# Editing a minibinder against an acyltransferase from Tetragenococcus halophilus

Target sequence: MYIGKTRNSKVEVKVTLHNNSLVFFNDGCTFNKSSTFIASEGKDIVVGRDVMFSSGCWLRNSDVHMIYDENKRRINESSDIIIGDHVWVGQNSYILKGSCIGSGSIIGLGSVVAKNIETNSSNAGNPVKKIKDHIFWDRQSSHFFVEKDTKKIKYM

Starting binder: GRREVVRQRVGDFDVTIRIRYRDDGSVDLWIIIEPAPDVLEPPSEVTPPVAVRYIDGRVEIEVTN

Folding the sequences together gives this model.
Amino acid sequence: MYIGKTRNSKVEVKVTLHNNSLVFFNDGCTFNKSSTFIASEGKDIVVGRDVMFSSGCWLRNSDVHMIYDENKRRINESSDIIIGDHVWVGQNSYILKGSCIGSGSIIGLGSVVAKNIETNSSNAGNPVKKIKDHIFWDRQSSHFFVEKDTKKIKYM
Amino acid sequence: GRREVVRQRVGDFDVTIRIRYRDDGSVDLWIIIEPAPDVLEPPSEVTPPVAVRYIDGRVEIEVTN
């Protein structure tokens, strides 16, 4: 497990590891209380730069139990979770195995993600659905909003 | 399962890991990175990088400097 430099003065995370799985956070991530990351069966959770995790996020790359079809073939293998750069993961969101979340995207509060999310898109719901394309978001609190400063916002 | 606490100072920060070893060979980690209590100046708002390895049935904090 690796946590890069964060933008926090204090970090608190819960991680479960099994079978040589990796949980990796690149530099600039932030964690706002009680997020949980579960990686097993040699599959990884890999997080890019400058990702904002809101409170109570839950990432799991495995179902933890086997499911078989009528021919005794396993149908629920674990699969990597990959999060790009500058992603906003909303409070109490669930990100499930095999999800690839594009850079600059937003996962809305209470969402359940089990699919790929396009870059620079806003998404929400259970199951998650795209709300809007071609968006960007800013860490600055909306309490500091100044209309003239919008020209300085960088598209991710 | 078996429980353990690992603590290590990294710069102006204390790294604490509360560990639960499960019977299925997995490990639960509760990782806390916070300003060390003996630091007199306000700590940076930027926590240091931390690496943690699970090797030979033990959890270890890896110092990257």
């Amino acid at each position: 497990m690796y946590i890069g430099k964060t933008r926090n003065s204090k970090v608190e995370v819960k991680v479960t590891l099994h079978n040589n799985s990796l949980v990796f956070f690149n530099d600039g991530c932030t964690f706002n209380k009680s997020s949980t990351f579960i990686a097993s069966e040699g599959k990884d959770i890999v997080v890019g730069r400058d990702v904002m995790f809101s409170s109570g996020c839950w990432l799991r790359n495995s179902d933890v139990h086997m499911i078989y079809d009528e021919n005794k073939r396993r149908i629920n293998e674990s699969s990597d979770i990959i999060i790009g750069d500058h992603v906003w993961v909303g409070q109490n969101s669930y990100i499930l195995k095999g999800s690839c979340i594009g850079s600059g995207s937003i996962i809305g509060l209470g969402s359940v993600v089990a699919k790929n999310i396009e870059t620079n898109s806003s998404n929400a719901g259970n199951p998650v659905k795209k709300i809007k394309d071609h968006i960007f978001w800013d860490r600055q609190s909306s309490h500091f909003f100044v209309e003239k400063d919008t020209k300085k916002i960088k598209y991710m | 399962g078996r429980r353990e606490v690992v603590r290590q100072r990294v710069g102006d920060f204390d790294v604490t890991i509360r560990i639960r070893y499960r019977d299925d060979g997995s490990v639960d980690l509760w990782i806390i990175i916070e300003p060390a209590p003996d630091v007199l100046e306000p700590p940076s708002e930027v926590t240091p990088p931390v690496a943690v390895r699970y090797i030979d049935g033990r959890v270890e904090i890896e110092v990257t400097n």

Outcomes here come from scoring the interfaces of predicted structures, so both are computed rather than measured.

## Asp28→Gln and Thr47→Ile

The binder's Asp28, in strand 3, hydrogen-bonds to target Thr16. Its loop residue Thr47 bonds to target Thr6 and Asn8 and rests against Ser9 and Val11. What happens with Asp28→Gln and Thr47→Ile together?

Prediction: Binding is greatly reduced in the model, and the starting design stays. The binder shifts, leaving Gln28 with only glancing contacts and Ile47 against target Cys29 and Phe31. Losing threonine's hydroxyl may unseat the loop, but neither edit is tested alone.

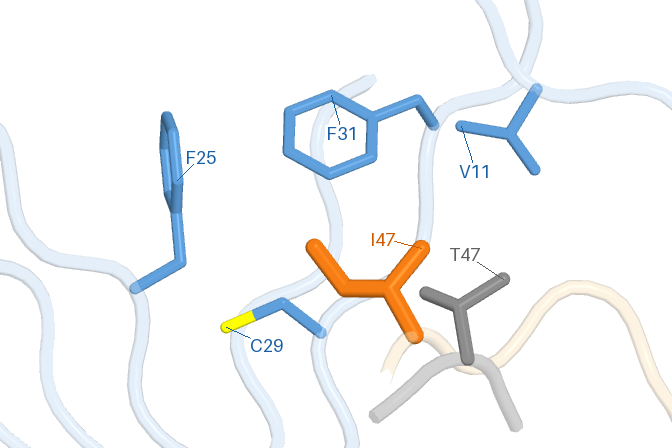
Thr47→Ile, with the old binder overlaid on the new pose: old side chain gray, new one orange, and target Val11, Phe25, Cys29 and Phe31 blue. Dashes in these pictures mark polar contacts in a single prediction; the text follows the consensus of the predictions, so the two can differ.

## Glu34→Gln

In binder strand 3, Glu34 lies against target Lys10 and forms a salt bridge with it. What does removing the charge with Glu34→Gln do?

Prediction: Computed binding is essentially unchanged, and the edit is not kept. Gln34 still lies against the lysine, which suggests that the salt bridge adds little.

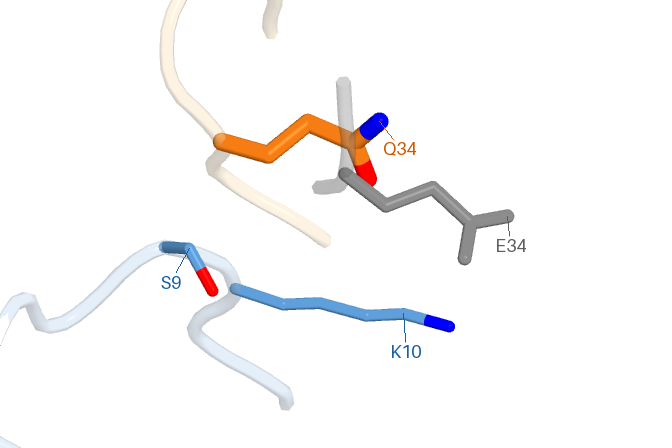
Glu34→Gln beside target Ser9 and Lys10.

## Val27→Leu

Val27, in binder strand 3, shares a backbone hydrogen bond with target Leu17. How does the longer side chain of Val27→Leu fare?

Prediction: Predicted affinity is higher, making this the best design so far. Leu27 keeps the same bond. Binder Leu29 now reaches target Met1, and binder Ile31 trades target Val15 for Ile3. The benefit may come from this nearby repacking, since position 27 gains no contact itself.

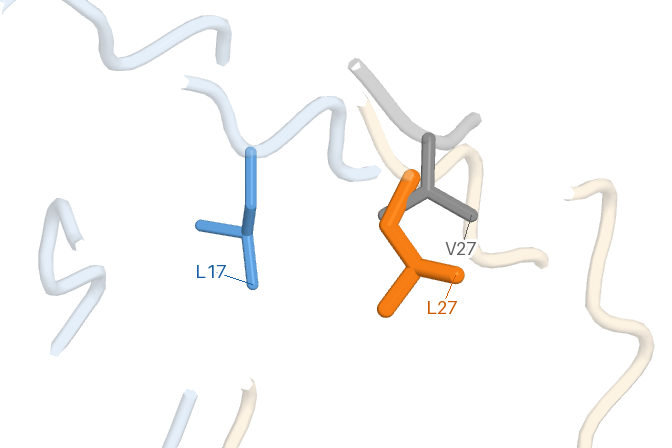
Val27→Leu next to target Leu17.

## Pro35→Asp and Val52→Tyr

The binder's Pro35, in strand 3, grazes target Ser9. Its Val52, in strand 4, meets target Met1 through both packing and a backbone hydrogen bond. What follows from Pro35→Asp with Val52→Tyr?

Prediction: The pair is far inferior by the score and is dropped. The binder cannot be placed reliably, so contacts offer no explanation. A bulky ring at 52 or the loss of proline's rigidity could be responsible.

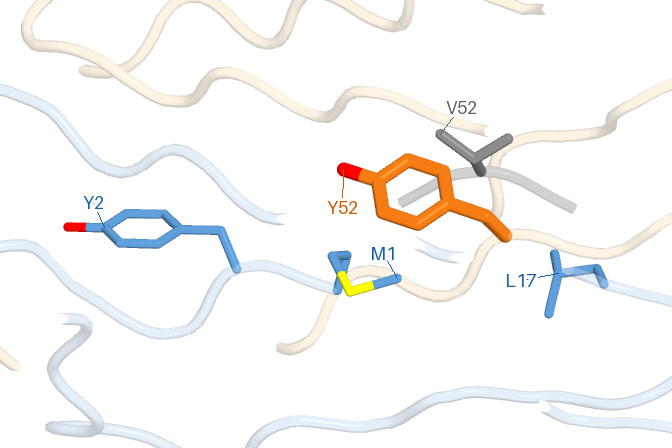
Val52→Tyr with target Met1, Tyr2 and Leu17.

## Val52→Ile

Val52→Ile adds one carbon to the binder side chain resting on target Met1. Does that matter?

Prediction: Modelled binding is about the same, so valine stays. Ile52 preserves the backbone bond and the packing, probably because both residues are branched, hydrophobic and comfortable in a strand.

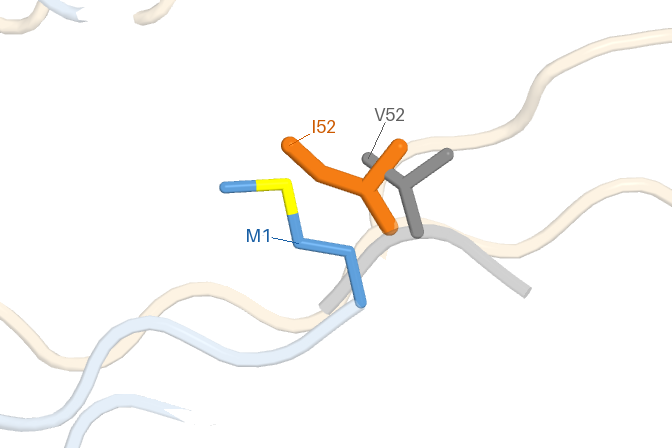
Val52→Ile against target Met1.

## Ile31→Ser and Thr47→Phe

Ile31, in binder strand 3, nestles among target Met1, Ile3 and Val13, while the binder's loop residue Thr47 hydrogen-bonds to target Thr6. What comes of Ile31→Ser plus Thr47→Phe?

Prediction: This is a large predicted loss, and both edits are discarded. Ser31 retains only a backbone bond to target Val13, and Phe47 merely brushes target Lys5 and Thr6. Hydrophobic packing and loop hydrogen bonds vanish together, so either loss could be the cause.

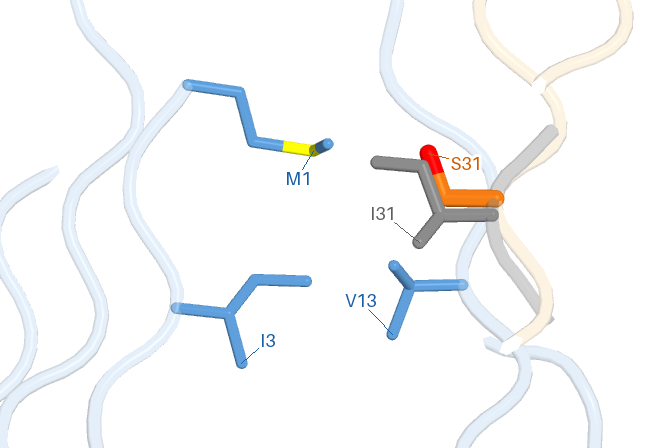
Ile31→Ser with target Met1, Ile3 and Val13.

## Asp24→Pro

Asp24 sits in a binder loop, in faint contact with target His18. What is the effect of restricting the backbone with Asp24→Pro?

Prediction: Predicted affinity holds level, and the edit is left behind. Pro24 has no consistent target contact. Binder Arg22 reaches target His18 and binder Gly25 bonds to target Asn19, apparently with little net effect.

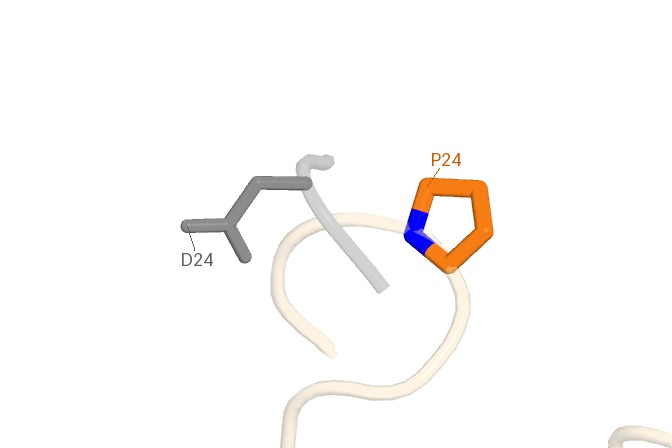
Asp24→Pro, with the old binder overlaid on the new pose and no target residue near enough to draw.

## Glu34→Asp

Glu34→Asp shortens the binder side chain that pairs with target Lys10 while keeping its charge. How does this step compare?

Prediction: Predicted affinity is lower, so Glu34 remains. Asp34 touches the lysine without forming a salt bridge. Glutamine also lacks that bridge at no cost, so aspartate's shorter reach or its poor fit to strands is the likelier reason.

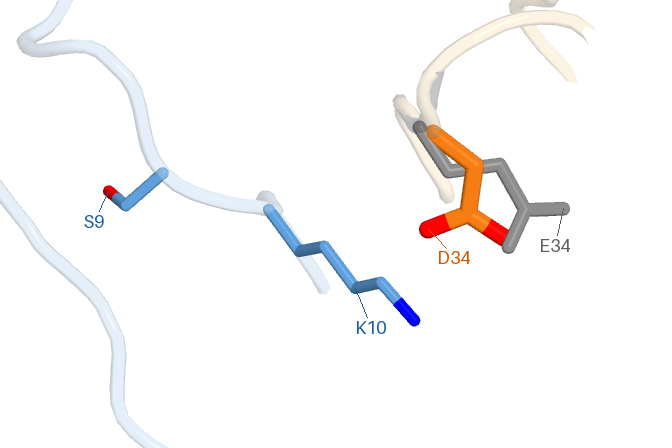
Glu34→Asp beside target Ser9 and Lys10.

## Trp30→Tyr and Ile31→Val

In binder strand 3, Trp30 hydrogen-bonds to target Glu12 and lies against it and Lys14. Its neighbor Ile31 contacts target Met1, Ile3 and Val13. What if both shrink, through Trp30→Tyr and Ile31→Val?

Prediction: Predicted binding is improved, and both edits carry forward. Tyr30 keeps the bond to target Glu12 and the contact with Lys14, while Val31 still meets target Met1 and Val13. Binder Ile32 now leans on target Glu12. Smaller side chains may let the strands settle together, though neither edit can be credited alone.

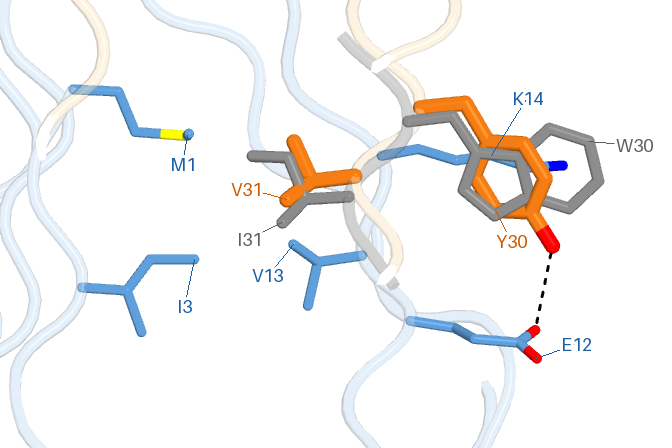
Trp30→Tyr and Ile31→Val with target Met1, Ile3, Glu12, Val13 and Lys14.

## Glu34→Ile and Val46→Pro

Binder Glu34 forms its salt bridge with target Lys10, and the binder's loop residue Val46 skims target Lys5, Thr6 and Asn8. Where do Glu34→Ile and Val46→Pro lead?

Prediction: The pair is comparable by the score and is not adopted. Ile34 rests on target Lys10 and Pro46 on target Lys5, while the loop loses hydrogen bonds to target Thr6 and Asn8. Gains and losses may cancel, and the salt bridge again looks dispensable.

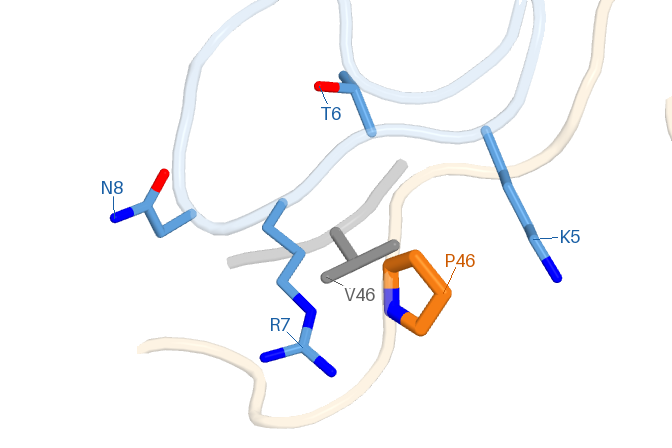
Val46→Pro alongside target Lys5, Thr6, Arg7 and Asn8.

## Glu45→Asn

The binder's loop residue Glu45 shares a backbone hydrogen bond with target Asn8. What does the shorter, neutral side chain of Glu45→Asn bring?

Prediction: It brings a predicted gain and becomes part of the best design so far. The backbone of Asn45 bonds to target Ser9, and binder Val46 settles against target Lys5. Asparagine accommodates unusual backbone angles, which may help the loop fit.

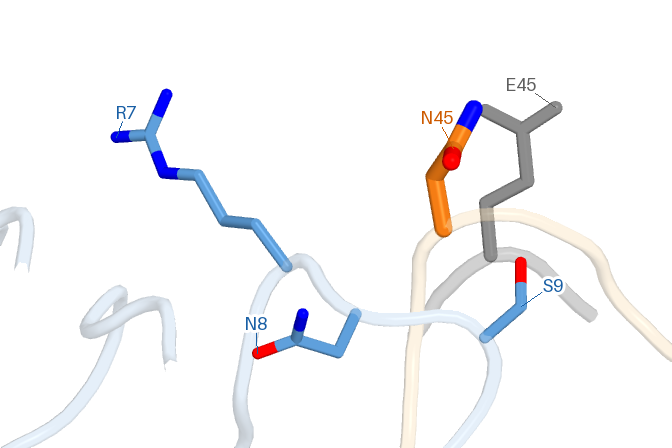
Glu45→Asn near target Arg7, Asn8 and Ser9.

## Phe13→Ile

Phe13, in binder strand 2, only just reaches target Ser9. Does replacing its ring through Phe13→Ile make a difference?

Prediction: Computed affinity is similar, and Phe13 stays. Ile13 makes no lasting target contact, so the position is probably peripheral.

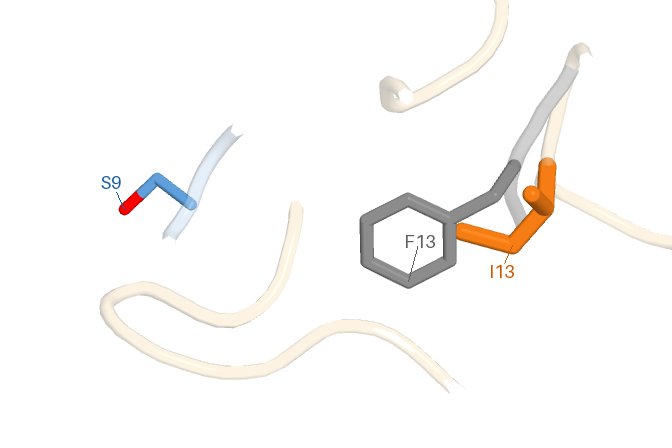
Phe13→Ile near target Ser9.

## Pro49→Trp

Pro49, in the binder loop before strand 4, fits against target Tyr2, Gly4 and Lys5. How does the site respond to Pro49→Trp?

Prediction: Predicted affinity is much lower, so proline is retained. Of those partners, Trp49 keeps only Tyr2, and binder Asn45 loses its bond to target Ser9. Proline's compact, rigid ring probably both fits this surface and shapes the loop in a way tryptophan cannot.

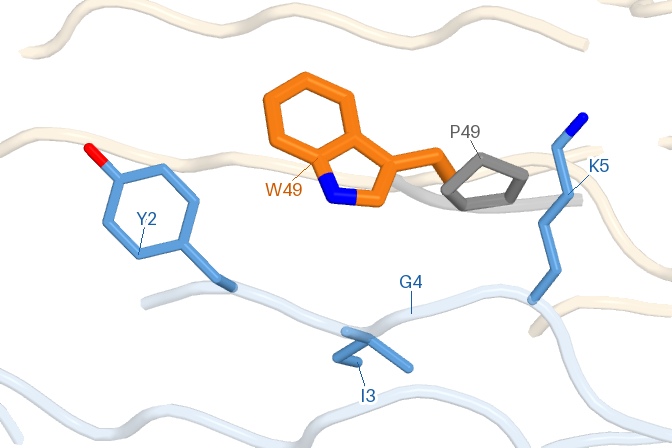
Pro49→Trp with target Tyr2, Ile3, Gly4 and Lys5.

## Val50→Ala

Val50, in binder strand 4, pairs its backbone with target Ile3. What happens when Val50→Ala trims the side chain?

Prediction: The design is inferior by the score, and Val50 stays. Ala50 keeps the backbone bond, so the contacts do not explain the loss. Valine's stronger preference for strands may matter.

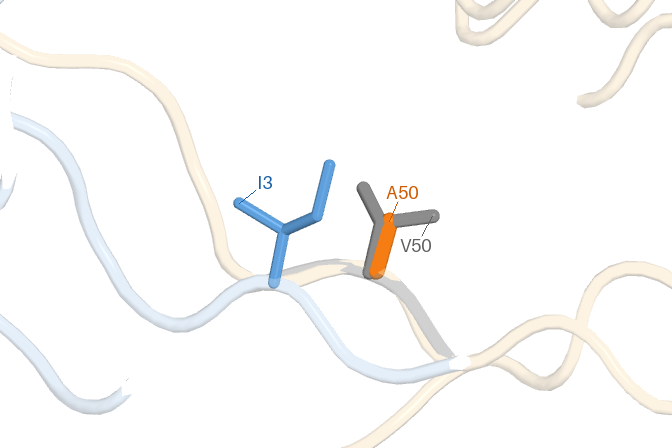
Val50→Ala opposite target Ile3.

## Thr64→Ser

Thr64, in a loop at the binder's end, lightly touches target Tyr2. What does removing a methyl group with Thr64→Ser do?

Prediction: Expected binding is effectively unchanged, and the edit is set aside. Ser64 makes the same faint contact, suggesting that the methyl contributes little.

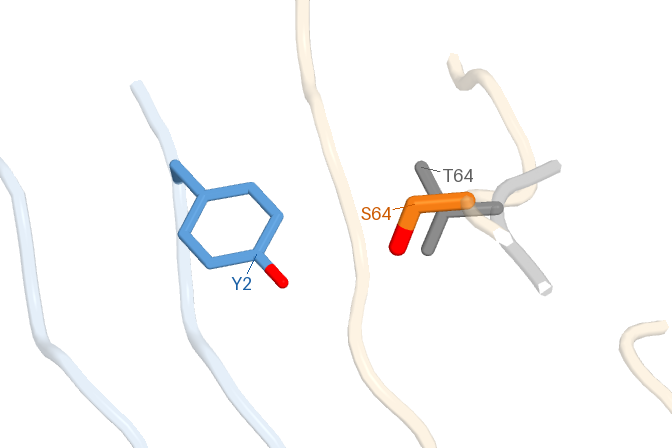
Thr64→Ser near target Tyr2.

## Tyr30→Glu

Binder Tyr30 hydrogen-bonds to target Glu12 and lies along Lys14. How does introducing a negative charge with Tyr30→Glu play out?

Prediction: The two designs are about even by the score, and Tyr30 remains. Glu30 gives up those contacts and sits near the like charge of target Glu12, so the contacts do not account for the tie. The target's positive Lys14 might offset the repulsion.

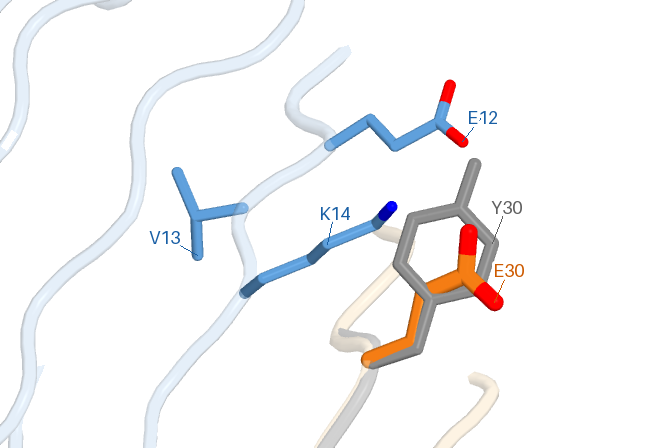
Tyr30→Glu with target Glu12, Val13 and Lys14.

## Leu27→Gln

Binder Leu27 pairs with target Leu17 through the backbone. What if Leu27→Gln makes the side chain polar?

Prediction: Modelled affinity hardly moves, and leucine is kept. Gln27 makes the same bond, hinting that leucine's earlier advantage over valine reflects length or shape more than hydrophobicity.

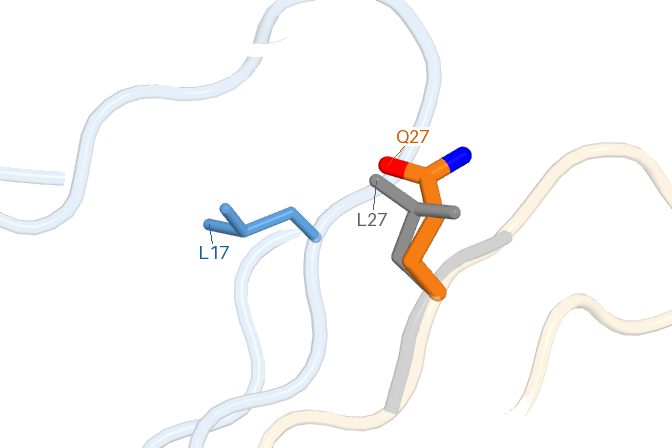
Leu27→Gln next to target Leu17.

## Leu27→Met and Asn45→Ser

The binder's Leu27 and Asn45 use their backbones to bond to target Leu17 and Ser9, respectively. What results from Leu27→Met with Asn45→Ser?

Prediction: Predicted binding is reduced, and neither edit is kept. Met27 preserves its bond, but Ser45 touches target Ser9 without one, and binder Val46 loses its packing against target Lys5. That points tentatively to the loop, although this step does not separate the edits.

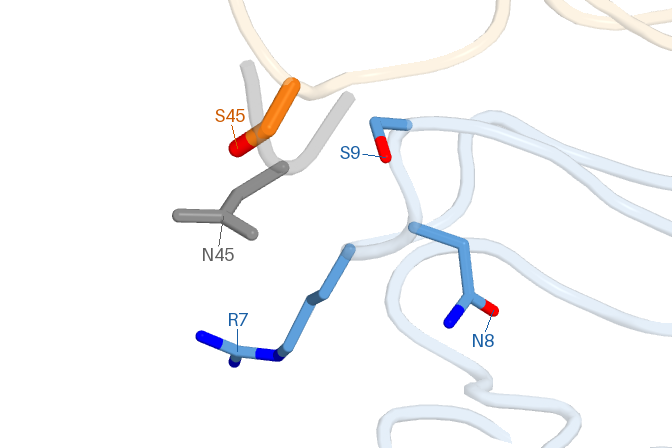
Asn45→Ser near target Arg7, Asn8 and Ser9.

## The design with Val27→Leu, Trp30→Tyr, Ile31→Val and Glu45→Asn

The best design overall carries these four edits. It is far superior to the start by the score, and its interface is predicted with confidence.

Final binder: GRREVVRQRVGDFDVTIRIRYRDDGSLDLYVIIEPAPDVLEPPSNVTPPVAVRYIDGRVEIEVTN

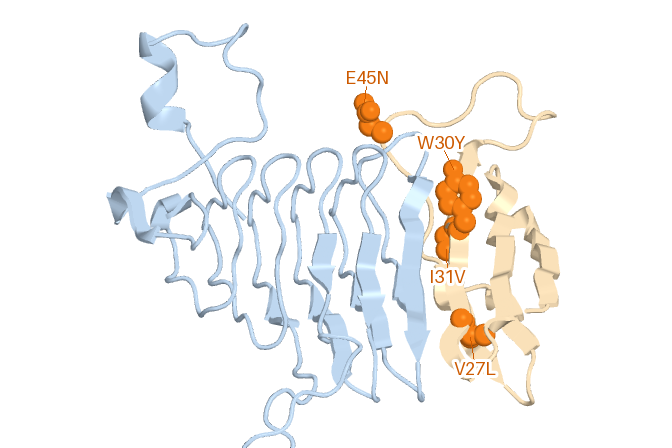
The final complex, with the target pale blue, the binder pale orange and side chains that differ from the start as orange spheres.

## What this target wants from a binder

The predictions favor a binder that pairs backbones with two target strands: binder residues 27 to 33 run along target Leu17 to Val11, and binder residues 50 to 52 along target Ile3 to Met1. Hydrophobic side chains at binder positions 29, 31, 33 and 52 cover target Met1, Val11, Val13 and Val15. In the binder, valine is preferred to alanine at 50, valine or isoleucine serves at 52, and leucine or glutamine suits 27.

Against the target loop from Gly4 to Lys10, the predictions favor binder Asn45, a hydrogen-bonding Thr47 and a compact Pro49. Charge pairing seems less important, since binder position 30 tolerates glutamate and position 34 does without its salt bridge.

The clearest things to avoid in the binder are tryptophan at 49, alanine at 50 and aspartate at 34. Hydrophobic replacements for Thr47, serine at 31 and tyrosine at 52 are also suspect, as are glutamine at 28 and aspartate at 35, but their large predicted losses all come from paired edits.